The starting design is an antibody Fv, a paired VH and VL, set against the AXH domain of human Ataxin-1-like. The model cannot place it on the target with any confidence. All structures and rankings here are computed, so every statement about binding is a prediction rather than a measurement.

Target sequence: PPPITSSHLPSHFMKGAIIQLATGELKRVEDLQTQDFVRSAEVSGGLKIDSSTVVDIQESQWPGFVMLHFVVGEQQSKVSIEVPPEHPFFVYGQGWSSCSPGRTTQLFSLPCHRLQVGDVCISISLQSLNSN

Starting design: VH: QVQLVQSGAEVKKPGASVKVSCKASGYTFTSYGLNWMRQAPGQGLEWMGWIRVKDGEATYADKFQGRVTFTLDTSISTAYMELSRLRSDDTAVYYCARIRRDEDSGTVQLIWGQGTLVTVSS VL: DVVMTQSPLSLPVTLGQPASISCRSSQSLLDEYGINRLHWYLQKPGQSPQLLIYEASNRFSGVPDRFSGSGSGTDFTLKISRVEAEDVGVYYCMQPLNNRITFGQGTKLEIK

Folding the sequences together gives this model.
């Protein structure tokens, strides 16, 4: 599948957007909780919760970006990405968070916390061989 | 107050190189990136690229890749743009500009140097 | 590689009359966050460009309310409701997506 890009990503973050969990349950994006990610991984047969711990947050010198440094996975590989400060991350035990929570809330109508060093960002990934 | 002061006008022959300096004051030099633009007489603005001042990593516009080099001397808060193998159509005013995103509004701000005229003639 | 096309390139206007400048991009300037990354600058004679409108429609601090911006995606418009002598100069649209800046060709506004 193509990487998450432009218009699709913003529509997924909009308050009121409907997400169908692997359990079959429908939830609004603003109502997602940590347990929804855990339950979806358990039901999806082999999906794991991927976690990335924020280890540094630096303002990028290109306009409109922050540089985020993560350690990811069991081997604690280092990953760095540049995102707009408004980019929402789902933080374990906290919910939606970004580097500019006021702007994120303004853009997406999501309650949003400030992303901090030490936050554990979560997502779901597929295990090896896919269903094709 | 934030200022970017550029070196003076230069006259060069085709095939030569020119190095324009941009001295920053009024802010922490290493906290913001710098862009380089040019404007040929009677023409519009053209972006040449930018340099990440924190670590010196430069990005060049495709048109200038291979001919332009951005460098820094952080001890004197100065950035440099060097353009090689000059042609007559490189005659232009060259600008450095500081760019940053305003934290509260999200706006992109450009603070420009005064410009440096480079004339390339035989 | 985003191409920005302005029209008209020359805009003579009678003092007190409205003016309108169009900017069209070869790619959508609406980013993944729903923000139009299109900005308008004015370069007055002998000066460096100054920001007028950011994110398509927001006036920058200190810019008179006779300036307004509109549009989305690929088509954008800058309007001046009543042109004053101080508005003379070259107007540029600009985009900074994908770590690259592209300017339109410029629209030279003159008082006729």
């Amino acid at each position: 599948p193509p990487p998450i890009t432009s218009s699709h990503l913003p529509s997924h973050f909009m308050k009121g957007a409907i997400i169908q969990l692997a359990t079959g349950e429908l939830k609004r994006v603003e109502d997602l909780q940590t347990q929804d990610f855990v339950r979806s991984a358990e039901v999806s047969g082999g999906l794991k919760i991927d976690s990335s711990t924020v280890v540094d947050i630096q303002e990028s010198q290109w306009p409109g970006f922050v540089m985020l440094h993560f350690v990811v996975g069991e081997q604690q590989s280092k990953v760095s990405i540049e995102v707009p400060p408004e980019h929402p991350f789902f933080v374990y035990g906290q919910g939606w968070s970004s580097c500019s929570p006021g702007r994120t809330t303004q853009l997406f109508s999501l309650p949003c916390h400030r992303l901090q060093v030490g936050d554990v960002c979560i997502s779901i990934s597929l295990q090896s061989l896919n269903s094709n | 107050q934030v200022q970017l002061v550029q070196s003076g006008a230069e006259v060069k022959k085709p095939g030569a190189s020119v190095k324009v300096s941009c001295k920053a004051s009024g802010y922490t030099f290493t906290s913001y990136g710098l862009n380089w633009m040019r404007q040929a007489p009677g023409q519009g603005l053209e972006w040449m690229g930018w340099i990440r001042v924190k670590d010196g990593e430069a990005t060049y516009a495709d048109k200038f890749q291979g001919r332009v080099t951005f460098t820094l001397d952080t001890s004197i808060s100065t950035a440099y743009m060097e353009l090689s193998r000059l042609r007559s159509d490189d005659t232009a005013v060259y600008y450095c500009a500081r760019i940053r995103r305003d934290e509260d509004s999200g706006t992109v701000q450009l603070i420009w140097g005064q410009g440096t005229l480079v004339t390339v003639s035989s | 590689d985003v191409v920005m096309t302005q029209s008209p390139l020359s805009l003579p206007v009678t003092l007190g009359q409205p003016a309108s400048i169009s900017c069209r991009s070869s790619q959508s300037l609406l980013d993944e966050y729903g923000i139009n990354r299109l900005h308008w600058y004015l370069q007055k004679p002998g000066q460096s460009p100054q920001l007028l409108i950011y994110e398509a429609s927001n006036r920058f601090s200190g810019v008179p309310d006779r300036f307004s911006g509109s549009g989305s995606g690929t088509d954008f418009t800058l309007k001046i409701s009543r042109v004053e002598a101080e508005d003379v100069g070259v107007y540029y649209c600009m985009q900074p997506l994908n770590n690259r800046i592209t300017f339109g060709q410029g629209t030279k506004l003159e008082i006729k």

Residues are numbered sequentially along each chain, not by an antibody convention. Each candidate makes one swap in the parent sequence, the best design so far, and is ranked against it.

The first candidate, N to I at position 35 of VH, ranks lower. It trades a polar amide in CDR-H1 for a branched hydrocarbon, but neither version has a reliable placement, so contacts cannot explain the drop.

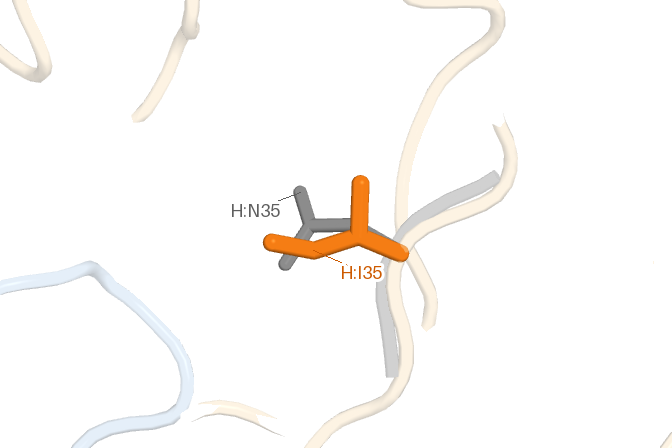
VH N to I at position 35, with the old binder overlaid on the new pose; old side chains are gray, new ones orange and target residues blue, though none is near enough to appear here. Dashes in these pictures mark polar contacts in a single prediction; the description keeps to bonds found in a majority of the models.

Swapping E to D at position 55 of VL also ranks lower. This CDR-L2 residue keeps its negative charge and loses some reach. The pose stays unresolved, leaving the cause open and the parent sequence unchanged.

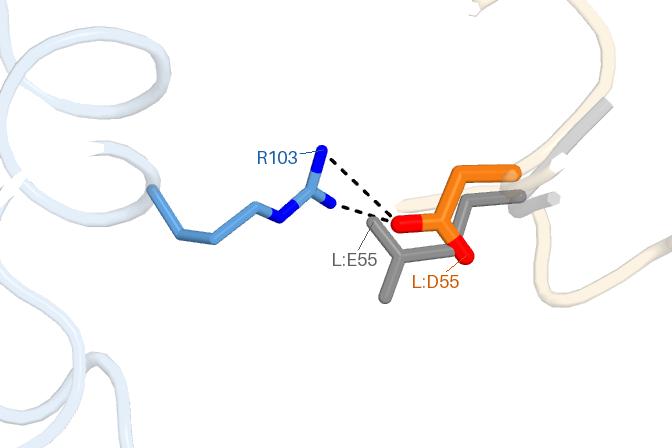
VL E to D at position 55, with the old binder overlaid on the new pose and target R103 shown.

With N to K at position 99 of VL, the design ranks higher and becomes the parent sequence. A credible pose now emerges, in which this CDR-L3 lysine lies against target W62 and forms a salt bridge with target E82. Lysine plausibly suits both, offering a hydrocarbon stem to the ring and a positive tip to the acid.

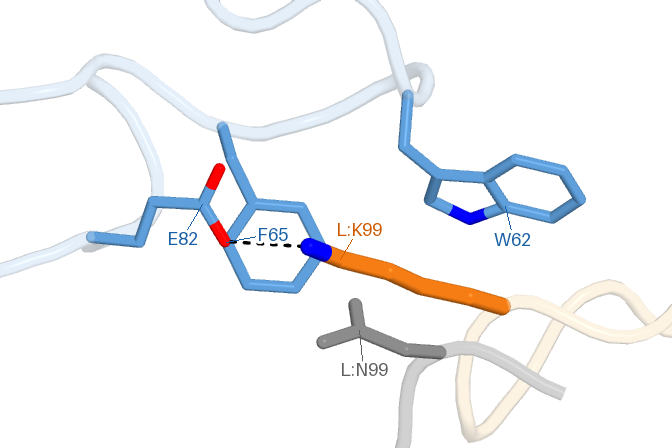
VL N to K at position 99, with target W62, F65 and E82.

Changing W to M at position 50 of VH leaves the rank about level. Both side chains rest against target Q61 and W62 from CDR-H2, suggesting that a flexible hydrophobic group can stand in for the ring. Nearby contacts reshuffle: VH R52 picks up target W62, for example, while VL I101 loses it. The tryptophan stays.

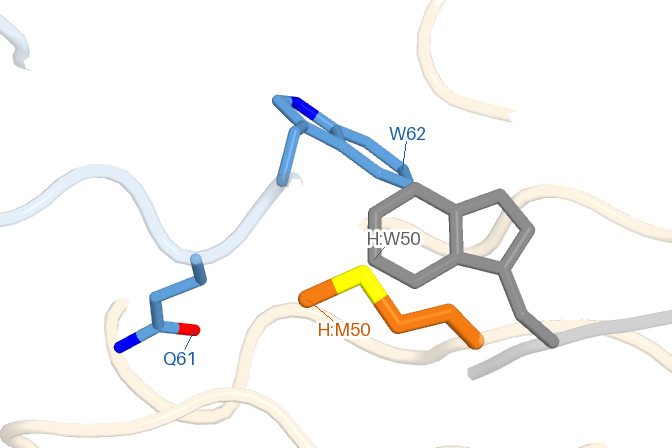
VH W to M at position 50, beside target Q61 and W62.

The candidate with R to Y at position 37 of VL ranks about the same and is set aside. The CDR-L1 arginine only grazes target P84, and tyrosine finds no lasting contact. New salt bridges elsewhere, from VH R100 to target E59 and VH D104 to target R114, bring no net gain.

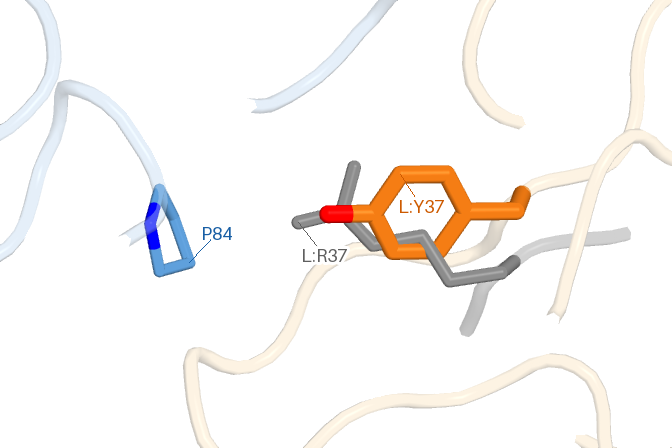
VL R to Y at position 37, with target P84.

In CDR-H2, V to S at position 53 of VH makes little difference to the rank. The backbone hydrogen bond to target Q61 survives, and the serine hydroxyl adds its own. That bond may only repay the cost of taking the hydroxyl out of water. The parent sequence keeps valine.

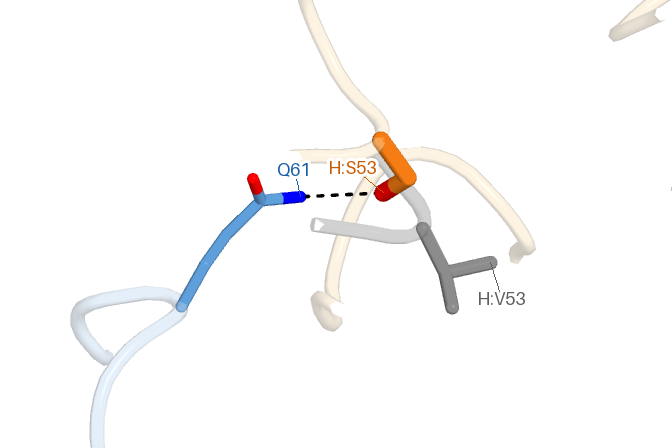
VH V to S at position 53, next to target Q61.

A swap of E to Q at position 55 of VL ranks lower. In the parent sequence, this glutamate forms a salt bridge with target R103. Glutamine is similar in size but neutral, and with it the pose becomes uncertain. Together with the earlier aspartate result, this suggests that both charge and reach matter here.

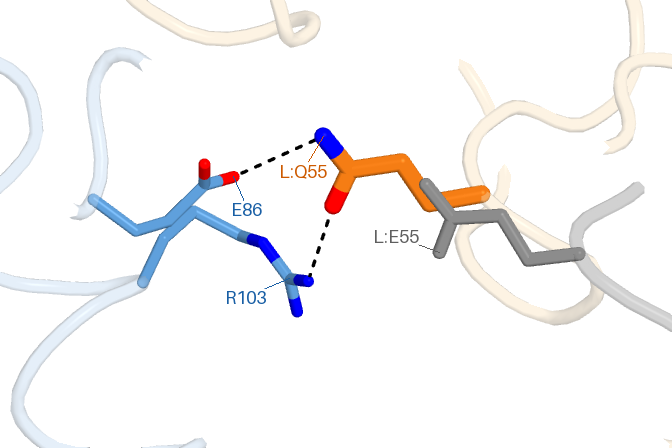
VL E to Q at position 55, with target E86 and R103.

Going from E to W at position 32 of VL probably ranks lower, and the swap is not kept. The CDR-L1 glutamate touches target P10, whereas tryptophan spreads along target S7 through P10 and hydrogen bonds to the backbone of S7 and H8. Meanwhile, VL Y33 loses its contact with target F108. That aromatic pairing may be worth more than added contact near the target's N terminus.

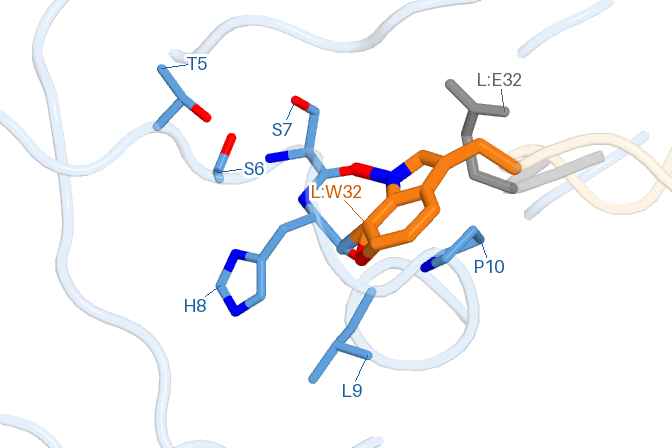
VL E to W at position 32, alongside target T5 through P10.

The candidate carrying G to L at position 33 of VH ranks far lower. This CDR-H1 glycine makes a backbone-to-backbone hydrogen bond with target Q61, and with leucine the model no longer settles on a placement. Such a close approach likely leaves no room for a bulky side chain, though the loop may also need glycine's flexibility.

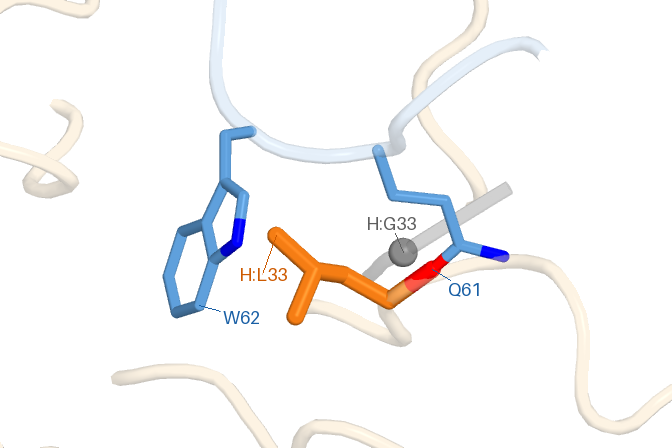
VH G to L at position 33, with target Q61 and W62.

After R to K at position 100 of VH, the rank holds roughly steady. The CDR-H3 arginine only brushes target E59 and P63 at this stage, and lysine brushes E59 alone. Keeping the charge at so light a contact seems to change little, even as neighboring residues gain contacts with target R114. Arginine remains.

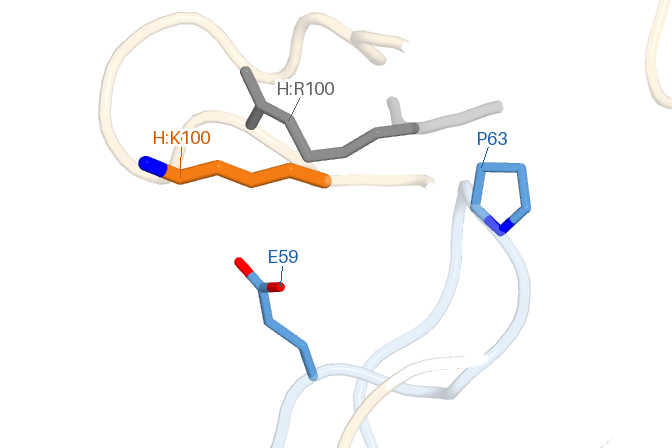
VH R to K at position 100, near target E59 and P63.

Further along that loop, D to Y at position 104 of VH roughly ties with the parent sequence. Aspartate makes only glancing contact with target R114, while tyrosine hydrogen bonds to it. The position appears tolerant of very different side chains, and the swap is not carried forward.

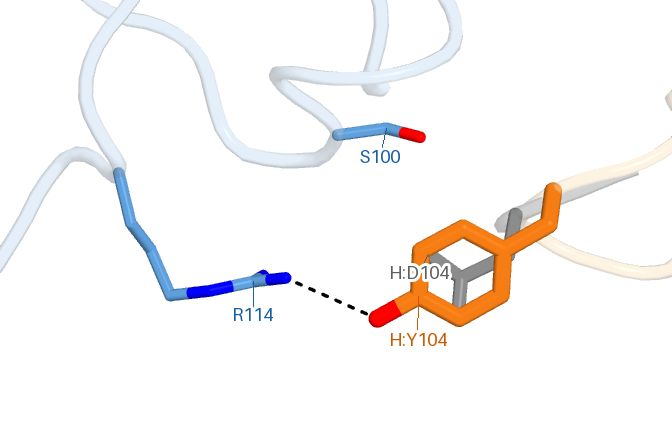
VH D to Y at position 104, with target S100 and R114.

Back in CDR-H2, V to L at position 53 of VH ranks lower. Valine's backbone bonds to target Q61, but the leucine version has no dependable pose. Since the smaller serine is tolerated, a reasonable inference is that leucine's extra length crowds the loop or its approach to the target.

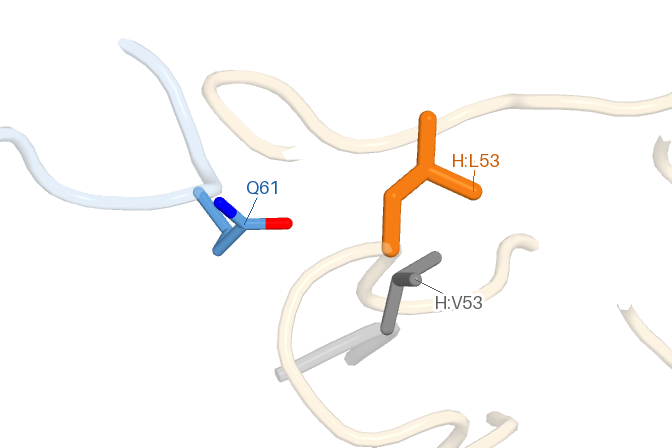
VH V to L at position 53, with target Q61.

Swapping P to L at position 96 of VL ranks higher and joins VL K99 in the parent sequence. The CDR-L3 proline offers a backbone hydrogen bond to target W62; leucine instead nestles against target W62 and P63. Covering these nonpolar rings probably helps, and VH W47 now reaches target W62 as well. Elsewhere, VH D104 gains a salt bridge to target R114, while VL E55 comes near the like charge of target E86.

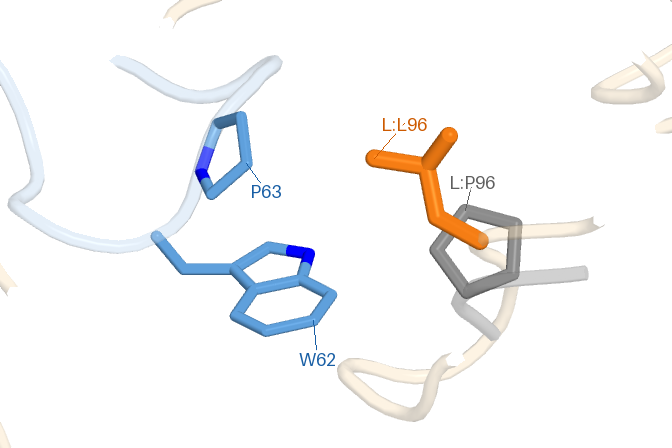
VL P to L at position 96, beside target W62 and P63.

With E to I at position 103 of VH, the candidate ranks higher and is carried forward. Like glutamate, isoleucine touches target P85 and makes a backbone hydrogen bond to target S100, but it also contacts target E59 and V66. A branched hydrocarbon in CDR-H3 seems a better match for valine and proline, and removing a negative charge near target E59 may help too.

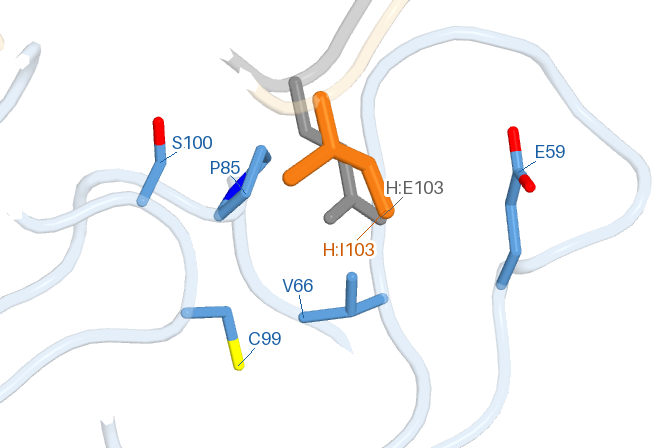
VH E to I at position 103, among target E59, V66, P85, C99 and S100.

Changing K to W at position 99 of VL gives about the same rank. Tryptophan keeps the contact with target W62, gives up the salt bridge to target E82 and reaches target P1 through P3. The new packing may offset the lost charge pair, so that bridge does not look essential. Lysine stays in the parent sequence.

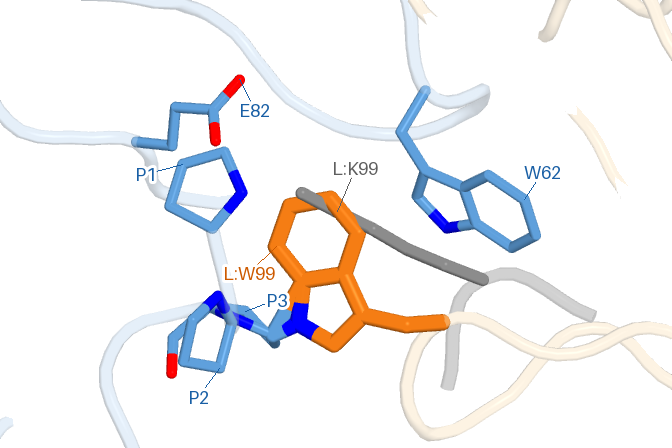
VL K to W at position 99, with target P1, P2, P3, W62 and E82.

A charge reversal, R to E at position 52 of VH, hardly moves the rank and is not adopted. Either residue leans on target Q61 from CDR-H2, which suggests that the side chain's stem matters more than its charge. Nearby, VH K54 exchanges packing against target Q61 for a hydrogen bond to target Q58.

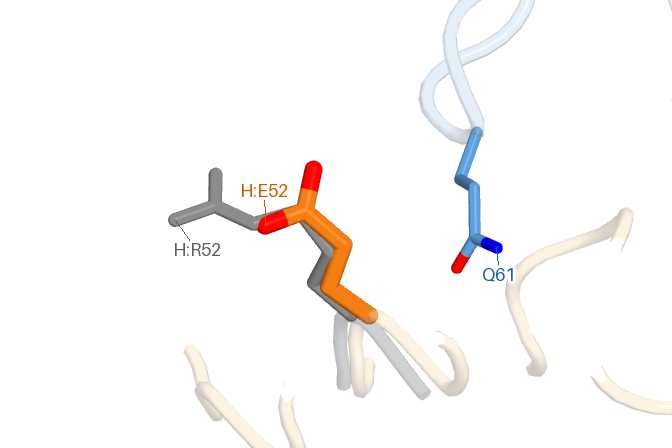
VH R to E at position 52, next to target Q61.

The candidate with S to Y at position 31 of VH ranks about even, so serine stays. Both residues hydrogen bond to target Q61 through the CDR-H1 backbone, which probably explains why a larger side chain adds nothing. VL E32 loses touch with target P10 at no evident cost.

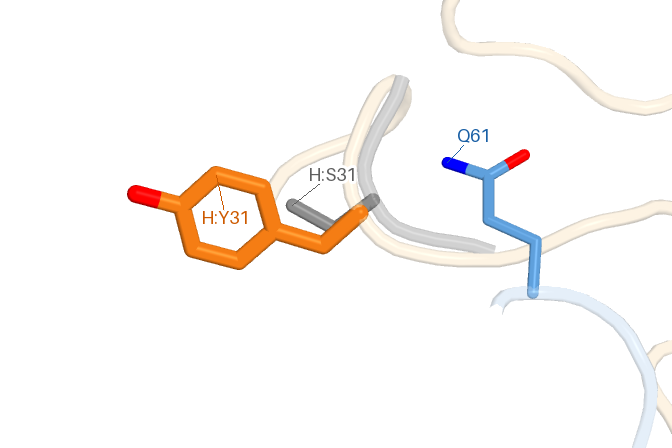
VH S to Y at position 31, with target Q61.

The best design overall combines N to K at position 99 of VL, P to L at position 96 of VL and E to I at position 103 of VH. It ranks far higher than the start, and its interface is predicted with moderate confidence.

Final design: VH: QVQLVQSGAEVKKPGASVKVSCKASGYTFTSYGLNWMRQAPGQGLEWMGWIRVKDGEATYADKFQGRVTFTLDTSISTAYMELSRLRSDDTAVYYCARIRRDIDSGTVQLIWGQGTLVTVSS VL: DVVMTQSPLSLPVTLGQPASISCRSSQSLLDEYGINRLHWYLQKPGQSPQLLIYEASNRFSGVPDRFSGSGSGTDFTLKISRVEAEDVGVYYCMQLLNKRITFGQGTKLEIK

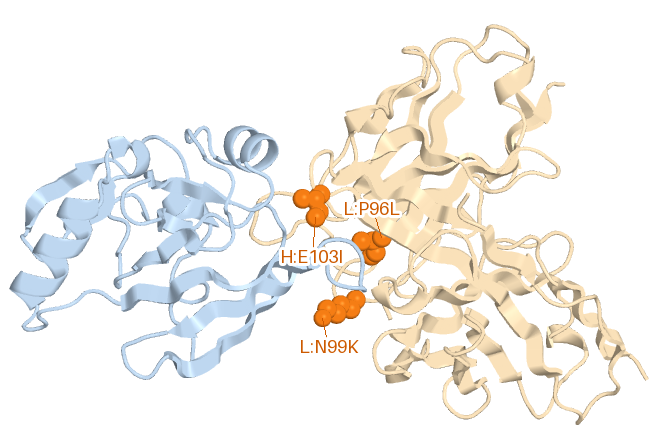
The whole final complex, with the target pale blue, the binder pale orange and side chains that differ from the start as orange spheres.

The predictions favor a binder that closely surrounds the target loop holding Q61, W62 and P63. Target Q61 takes backbone hydrogen bonds from CDR-H1 and CDR-H2, an arrangement best served by glycine at VH 33 and a compact residue, valine or serine, at VH 53. Target W62 and P63 call for nonpolar cover, with leucine at VL 96 supported by VH W47, W50 and I99. VL 99 appears to need a side chain large enough to lie against target W62, either lysine, which also pairs with target E82, or tryptophan.

Around that center, the modeled interface favors isoleucine at VH 103 against target V66 and P85, and glutamate at VL 55 opposite target R103. The aromatic contact between VL Y33 and target F108 is probably worth preserving. The changes to avoid are leucine-like bulk at VH 33 or 53, a shorter or neutral replacement for VL E55, and probably tryptophan at VL 32. Extra hydrogen bonds or salt bridges often leave the rank where it is, so a new contact alone is weak evidence of tighter predicted binding.